# Side-chain replacements in a minibinder against a cupin domain

The target, a ChrR-like cupin domain-containing protein from Dikarya, presents a chemically mixed site. Loops rich in acidic and hydroxyl-bearing residues lie beside strands, with nonpolar side chains among them. A binder, here a helical minibinder of 92 residues, has to cover this surface while making up for the water it strips from polar groups.

Target sequence: MPKLESEFKPASSIASQASHNGTLTQRVLSHDSDTGDKTVLLAHSPGAKWGNTEDDETSTCIHEYWEECYIIEGRLYDVGKKLWFEAGSYCCRPPGMVHGPYRADEVVGCREVAWVRYPAKTV

Starting binder sequence: GLEEIEREAERLERNERFPANNRVLAEIARRFLRGAAAGTGSGRAAARKSAREFRNSARNFLEDPHQFLNPEEQARVEERFDRLRRLMEEAL

A model of the two together, with the target as the first chain:
């Protein structure tokens, strides 16, 4: 099924799912069930680490899919680059781009919208 | 041994199922081989760093459930990554 037609609605009306031991919540705003493509709203808890499971020093995040992100609120620290990315920042990650690991702001965390697109057909 | 690590890295890179991830993991394994083959303290330190990078990066990939068609596929990929990780750790 292609993504369904929908008009404006509050994102809070869409069910959320927790992952990463509760430090990440996801709301799927739209989903194409034929391709797996989706638009998601992500919320990282204050101080949450994303793309790292045990070790801040040496880790990589790699996706087989395209990922675009826009930071709505808060910020992300890229441990590898030693840089903060603030609200209003955008990224586009092609498949295979090495990135992260990340840490969310210690007080506010980070909220972002992400778009996931798969280069090959998936079912 | 180092020869087995090289063969497993080549086999991983030839697998077309996860080409982006396999390419990166294979490059990390080749970096391990260069460090281990140098025969120096700095070479061993670089190899240890590469082995940790492989372990953590493989784990990040395996924990992303969007990658796999089914649990059997995930288990086979996990076993392959674990084998190469163990070979690298044993070589240190």
């Amino acid at each position: 099924m292609p993504k369904l037609e929908s008009e404006f609605k509050p994102a809070s009306s869409i069910a959320s799912q927790a992952s990463h031991n509760g430090t990440l919540t996801q709301r799927v705003l739209s989903h194409d069930s034929d391709t797996g493509d989706k638009t998601v709203l992500l919320a990282h808890s204050p101080g949450a680490k994303w793309g790292n499971t045990e070790d801040d020093e040496t880790s990589t995040c790699i996706h087989e899919y395209w990922e675009e992100c826009y930071i709505i609120e808060g910020r992300l620290y890229d441990v590898g680059k030693k840089l903060w990315f603030e609200a209003g920042s955008y990224c586009c990650r092609p498949p295979g781009m090495v990135h992260g690991p990340y840490r969310a702001d210690e007080v506010v965390g980070c909220r972002e919208v992400a778009w996931v697109r798969y280069p090959a057909k998936t079912v | 041994g180092l020869e087995e690590i090289e063969r497993e890295a080549e086999r991983l890179e030839r697998n077309e199922r996860f080409p982006a991830n396999n390419r990166v993991l294979a490059e990390i394994a080749r970096r391990f081989l260069r460090g281990a083959a140098a025969g120096t303290g700095s070479g061993r330190a670089a190899a240890r760093k590469s082995a940790r990078e492989f372990r953590n990066s493989a784990r990040n990939f395996l924990e992303d459930p969007h990658q796999f068609l089914n649990p059997e596929e995930q288990a086979r990929v996990e076993e392959r990554f674990d084998r190469l990780r163990r070979l690298m750790e044993e070589a240190l």

All structures and outcomes here are computed predictions, judged at the interface, and none is measured.

## Glu63Asp

The first variant shortens an acidic side chain in binder helix 3. The starting design cannot be placed reliably on the target, so the contacts of Glu63 are unknown. Against the start, Glu63Asp is predicted to make a better binder. Asp63 only grazes target His20, which does little to explain the gain. This variant becomes the current lead.

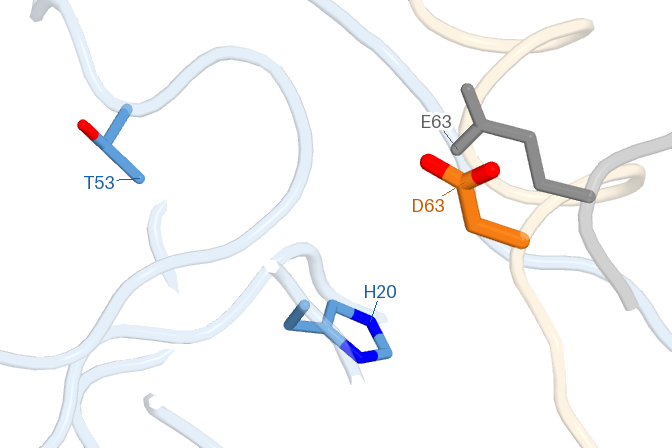
Glu63Asp, with the old side chain in gray, the new one in orange, and target His20 and Thr53 in blue. Each close-up shows one of several predicted models, with close polar atoms joined by dashes; the description keeps to bonds found in a majority of the models.

## Glu53Gln and Asp64Gly

Binder Glu53, in helix 3, hydrogen-bonds to and rests against target Thr58, and the binder's loop residue Asp64 does the same with target Tyr65. Given both replacements, predicted binding drops sharply. No dependable pose remains. Removing the carboxylates or loosening the loop with glycine could be responsible, and the lead is unchanged.

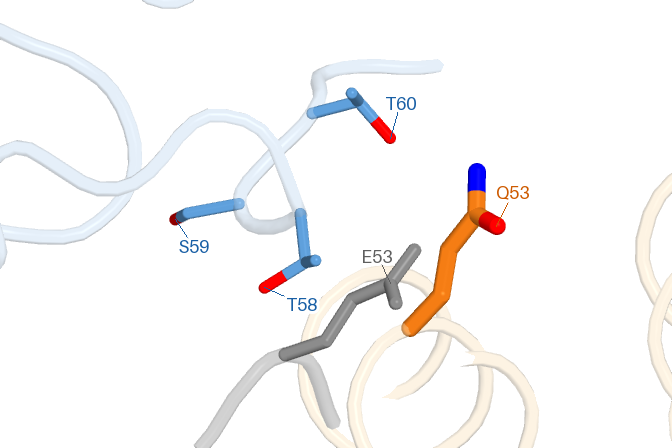
Glu53Gln beside target Thr58, Ser59 and Thr60.

## Ala20Val

Binder Ala20, in helix 2, makes a backbone hydrogen bond to target Glu64. After Ala20Val, the modelled affinity is lower. The variant has no reliable placement, so contacts cannot show why, though a branched side chain may suit this helical backbone less well. Alanine stays.

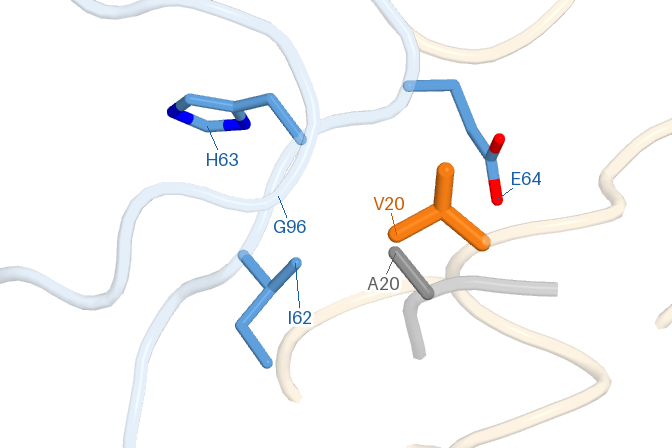
Ala20Val near target Ile62, His63, Glu64 and Gly96.

## His66Phe

The binder's loop residue His66 lies against target Lys38, Tyr65 and Val116, with a backbone hydrogen bond to target Tyr118. The computation for His66Phe gives tighter binding. Phenylalanine keeps those contacts and also reaches target Gln26, Val40 and Leu42, while binder Leu69 now meets target Tyr118. A larger, nonpolar ring probably suits this partly aliphatic strand surface better than imidazole does. Phe66 is carried forward.

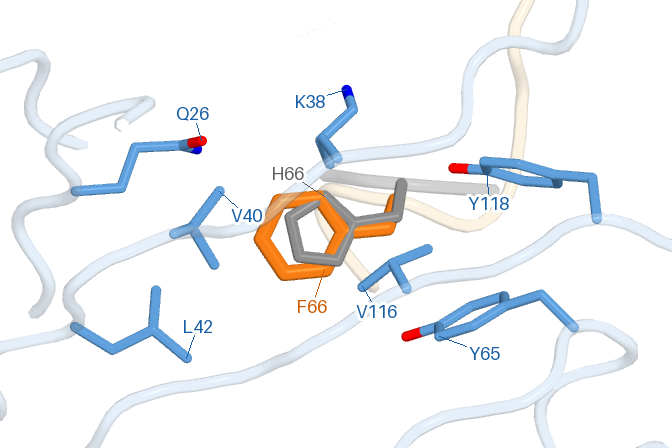
His66Phe among target Gln26, Lys38, Val40, Leu42, Tyr65, Val116 and Tyr118.

## Arg17Ser and Leu69Gln

Both positions lie in binder loops. Arg17 has no lasting target contact, and Leu69 leans on target Tyr118. Against the current lead, the pair is predicted to leave binding about the same. Ser17 finds no steady partner either, and Gln69 still touches target Tyr118, suggesting that this contact does not need leucine. Neither replacement is kept.

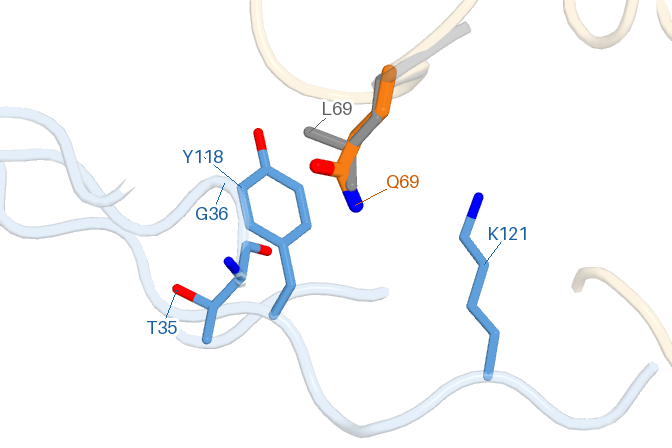
Leu69Gln near target Thr35, Gly36, Tyr118 and Lys121.

## Asn21Val and Leu69Asp

Binder Asn21, in helix 2, makes a backbone hydrogen bond to target Glu64, while Leu69 rests on target Tyr118. With these replacements, predicted binding rises, and both enter the lead.

Val21 keeps the bond and packs against target Ile62, His63 and Glu64, whereas Asp69 has no steady contact. Binder Ala20, Leu25 and Lys49 gain contacts with target Pro95, Ile62 and Thr58, respectively, although binder Gln67 lets go of target Ile62 and His63. The nonpolar packing of valine is a plausible cause, but this variant does not separate the two replacements.

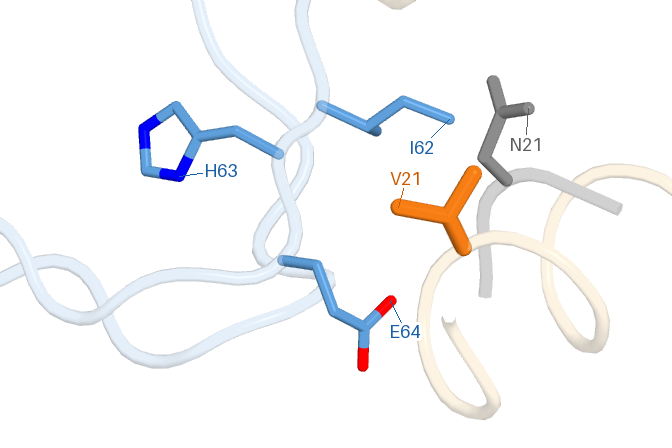
Asn21Val beside target Ile62, His63 and Glu64.

## Glu16Ala and Phe18Trp

In the binder loop before helix 2, Glu16 brushes target Val123 and Phe18 lies on target Glu64. After both replacements, the expected affinity is much lower. Ala16 has no steady contact, and Trp18 stays on target Glu64. Binder Pro19 also meets that glutamate and Asp69 pairs with target Lys121, but binder Phe61 and Pro65 lose target Ile62 and His20, respectively. The bulkier indole may disturb the fit. The lead stands.

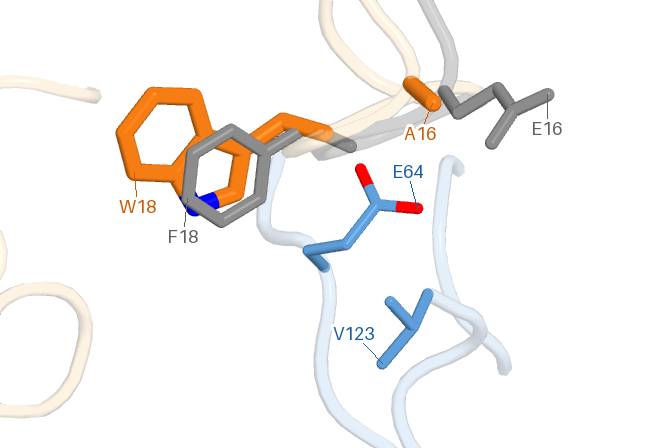
Phe18Trp and Glu16Ala with target Glu64 and Val123.

## Pro19Tyr

Binder Pro19, at the start of helix 2, makes only glancing contact with target Glu64. Much weaker binding is computed for Pro19Tyr. Tyr19 forms a backbone hydrogen bond to that glutamate, but binder Ser57 loses its bond to target Thr60, and binder Phe61 leaves target Ile62. Proline's rigidity probably helps position the helix, and it is retained.

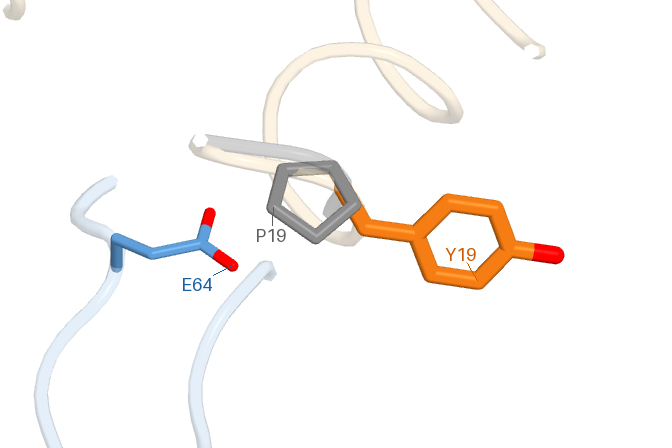
Pro19Tyr next to target Glu64.

## Leu25Val and Arg52Gln

Binder Leu25, in helix 2, touches target Ile62. Binder Arg52, in helix 3, forms a salt bridge with target Asp55 and lies along target Thr58. The pair is predicted to make a poorer binder than the current lead, and is dropped.

Val25 has no steady contact, Gln52 merely skims target Glu57 and Thr58, and binder Asn56 loses its hydrogen bonds to target Asn52 and Thr58. Shorter reach, lost charge or both seem to outweigh contacts gained elsewhere.

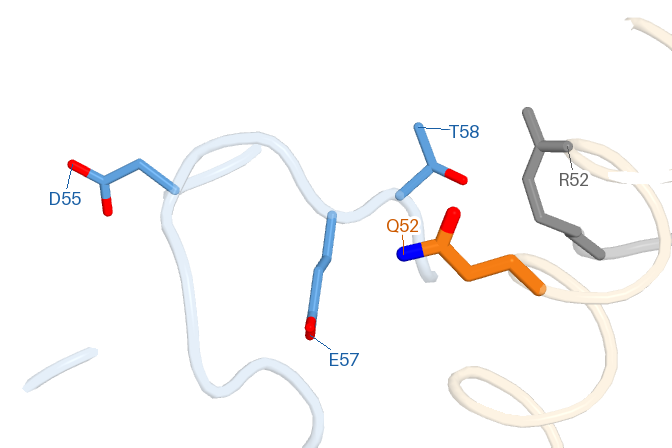
Arg52Gln near target Asp55, Glu57 and Thr58.

## Asn56Ser

Binder Asn56, in helix 3, hydrogen-bonds to target Asn52 and Thr58 and sits against target Ser59. Given Asn56Ser, modelled binding drops. Serine still touches target Ser59 and bonds to the Thr58 backbone, but misses Asn52, and binder Val21 and Leu25 lose packing. The longer amide likely spans this polar loop better, and Asn56 stays.

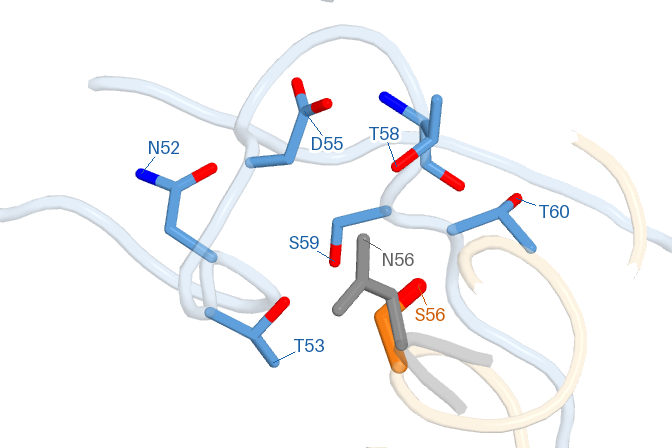
Asn56Ser among target Asn52, Thr53, Asp55, Thr58, Ser59 and Thr60.

## Asn60Pro and Phe61Leu

In binder helix 3, Asn60 touches target Gly51 and Thr60 and hydrogen-bonds to target Ser59 and the backbones of Asn52 and Thr60. Its neighbour Phe61 covers target Ile62 and His63. After both replacements, predicted affinity is far lower. The binder can no longer be placed with confidence. Proline cannot donate hydrogen bonds and tends to break helices, making it the likelier cause, though it is not tested alone. Both are discarded.

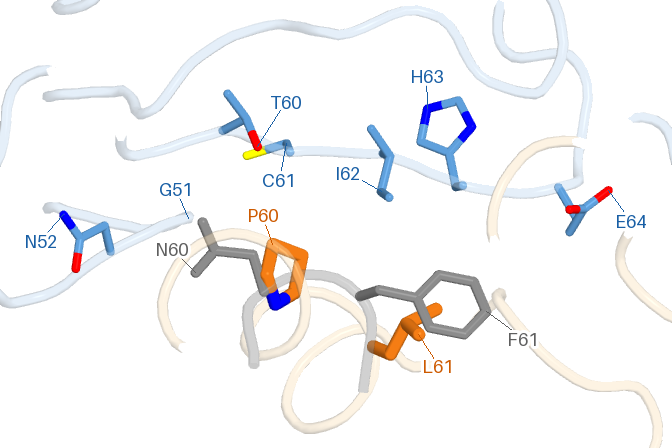
Asn60Pro and Phe61Leu with target Gly51, Asn52 and Thr60 through Glu64.

## Phe18Ala and Pro65Lys

The binder's loop residues Phe18 and Pro65 rest on target Glu64 and His20, respectively. The computation for this pair gives far weaker binding. No trustworthy pose emerges. Losing aromatic surface, loop stiffness or both may be the reason, and the lead keeps both residues.

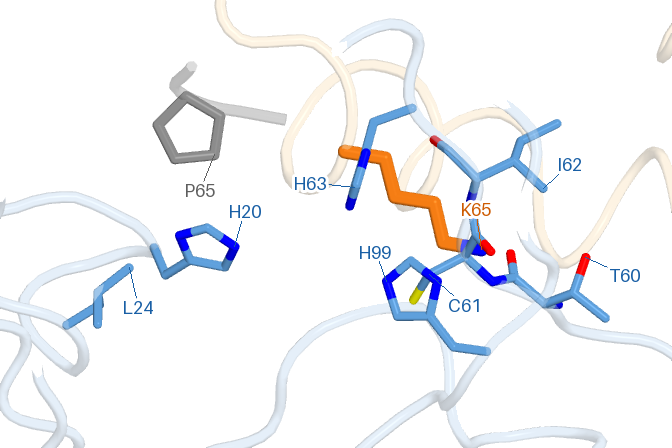
Pro65Lys, laid onto the earlier design's pose, with target residues including His20, Ile62 and His63.

## Val21Ala

Binder Val21 contacts target Ile62, His63 and Glu64. Trimming it to alanine is predicted to leave a poorer binder. The backbone hydrogen bond to target Glu64 survives, but the side-chain packing disappears, and binder Ala20, Leu25 and Arg52 lose packing too. This single replacement supports a role for valine's methyl groups in seating helix 2. Val21 stays.

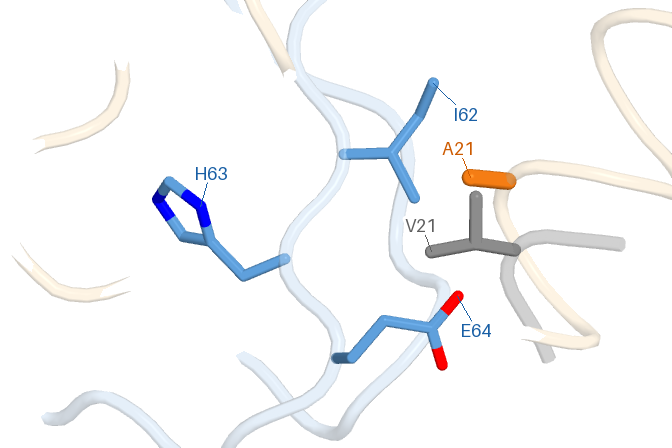
Val21Ala beside target Ile62, His63 and Glu64.

## Lys49Pro

Binder Lys49, in helix 3, forms a salt bridge with target Glu57 and touches target Thr58. Given Lys49Pro, expected binding drops steeply. Pro49 has no steady contact, and the binder shifts. Some new contacts form, but binder Val21 comes off target Ile62 and His63. Helix distortion probably compounds the lost charge, and the variant is set aside.

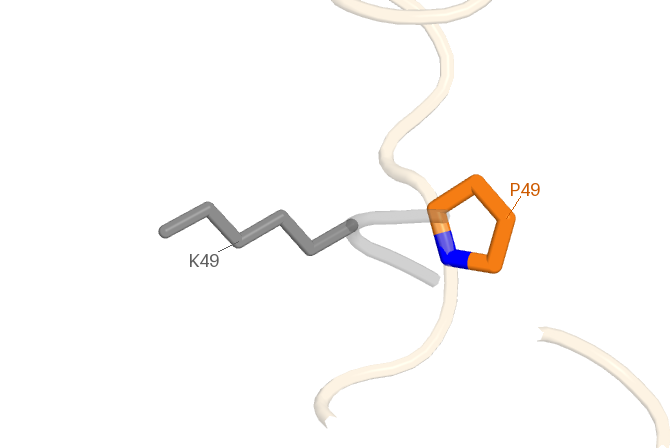
Lys49Pro, with the old binder laid onto the new pose and no target residue near enough to draw.

## Val21Met and Phe66Glu

Binder Val21 sits on the target's Ile62 loop, and binder Phe66 on the strand surface around target Val40 and Leu42. After both replacements, computed affinity is much lower. The pose becomes uncertain. Burying a carboxylate on nonpolar surface is likely costly, and methionine may fit poorly as well. Neither is adopted.

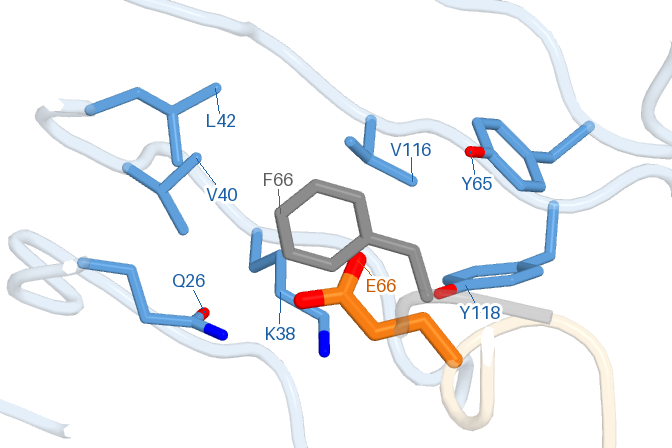
Phe66Glu, laid onto the earlier design's pose, with target residues including Lys38, Val40, Leu42 and Tyr65.

## Ser57Met and Phe61Val

In binder helix 3, Ser57 hydrogen-bonds to target Thr60, and Phe61 lies on target Ile62 and His63. Tighter binding is computed for the pair, which joins the lead.

Met57 reaches target Ile62 and Val98, and Val61 keeps contact with Ile62. Binder Asn60 gains a bond to the backbone of target Ser59, while binder Leu25 leaves target Ile62. Nonpolar bulk may be better distributed this way, though neither replacement can be credited alone.

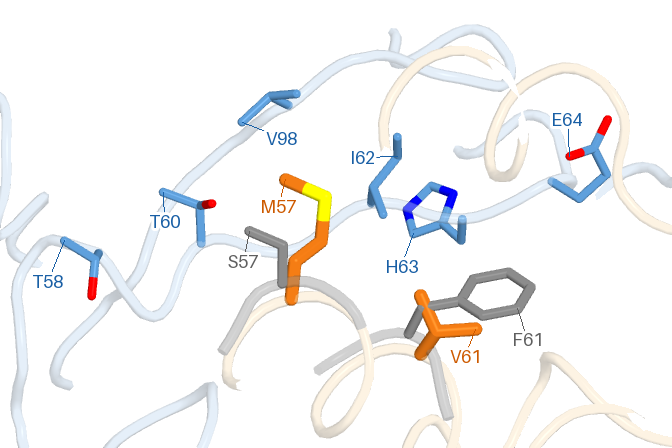
Ser57Met and Phe61Val with target Thr58, Thr60, Ile62, His63, Glu64 and Val98.

## Ala20Val and Glu53Arg

Binder Ala20 has its backbone bond to target Glu64 and touches target Pro95, while binder Glu53 rests on target Thr58. Against the current lead, the pair is predicted to give a poorer binder, and is not kept.

Val20 adds packing against target Glu64 and Gly96, and Arg53 adds hydrogen bonds to target Thr60 and the Glu57 backbone. Binder Asn60 loses a bond to target Ser59, but overall the contacts do not explain the decline.

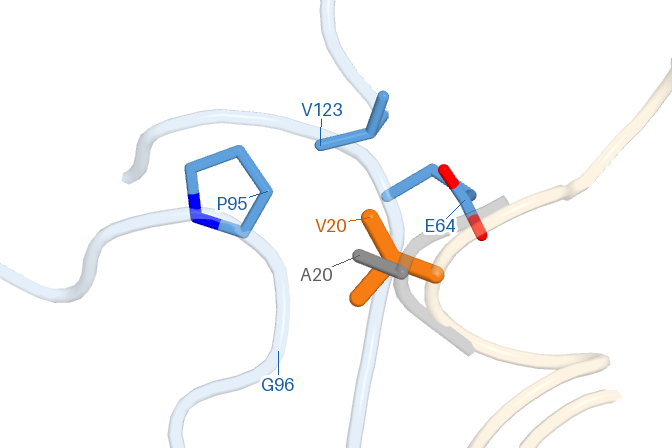
Ala20Val near target Glu64, Pro95, Gly96 and Val123.

## Asp64Glu and Gln67Tyr

In the binder loop after helix 3, Asp64 hydrogen-bonds to and lies against target Tyr65. Binder Gln67 touches target His63 and Tyr65 and bonds to the target's Glu64 backbone. With both replacements, predicted binding drops sharply, and the lead is unchanged.

The new glutamate only grazes target His63 and Tyr65, while Tyr67 keeps the backbone bond. Binder Asn56 also loses its bond to target Thr58. The extra methylene may misplace the carboxylate, or the tyrosine ring may crowd the loop.

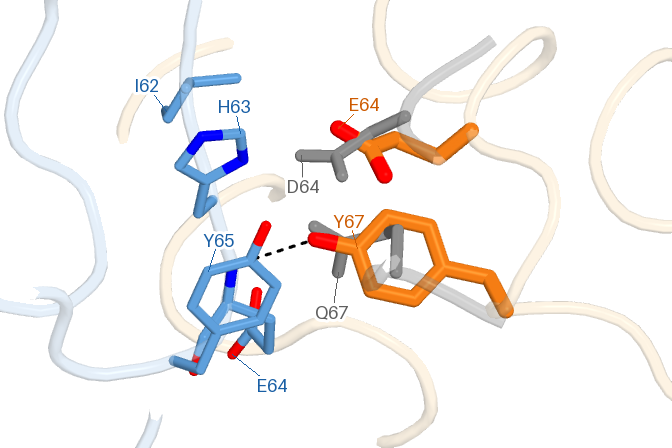
Gln67Tyr and Asp64Glu with target Ile62, His63, Glu64 and Tyr65.

## Glu63Asp, His66Phe, Asn21Val, Leu69Asp, Ser57Met and Phe61Val together

The best design overall carries these six replacements. It has a confidently modelled interface and is predicted to bind far better than the start.

Final binder sequence: GLEEIEREAERLERNERFPAVNRVLAEIARRFLRGAAAGTGSGRAAARKSAREFRNMARNVLDDPFQFDNPEEQARVEERFDRLRRLMEEAL

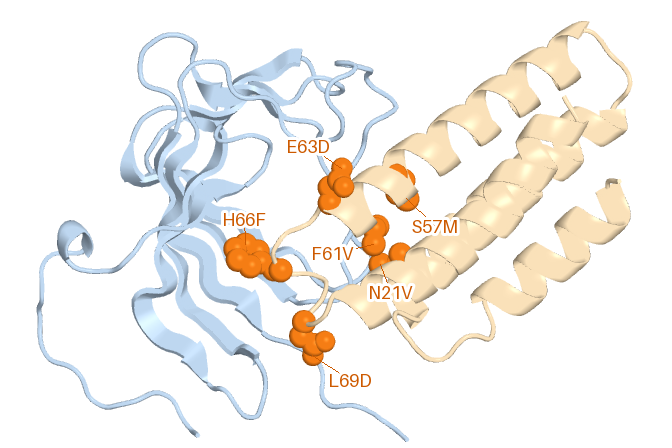
The final complex, with the target in pale blue, the binder in pale orange and side chains that differ from the start as orange spheres.

For this target, the predictions favor nonpolar contact in two places. One is phenylalanine at binder position 66, against target Val40, Leu42 and Tyr65. The other surrounds target Ile62, with valine at binder position 21 and the jointly tested Met57 and Val61.

They also favor polar side chains of suitable reach along the target's loops. Binder Asn56 and Asn60 bond to the stretch from target Thr58 to Thr60, binder Arg52 pairs with target Asp56 in the final model, and binder Asp64 and Gln67 engage target Tyr65 and the Glu64 backbone. Of these, only Asn56 is tested alone. Binder Phe18, Pro19 and Ala20 appear best kept beside target Glu64, while positions 17 and 69 seem tolerant.

The predictions argue against proline within helix 3, shrinking binder Val21 or Asn56, enlarging Pro19 or Ala20 and, less certainly, placing an acid at position 66. Added contacts alone do not ensure better predicted binding, so each replacement is best judged across the whole interface.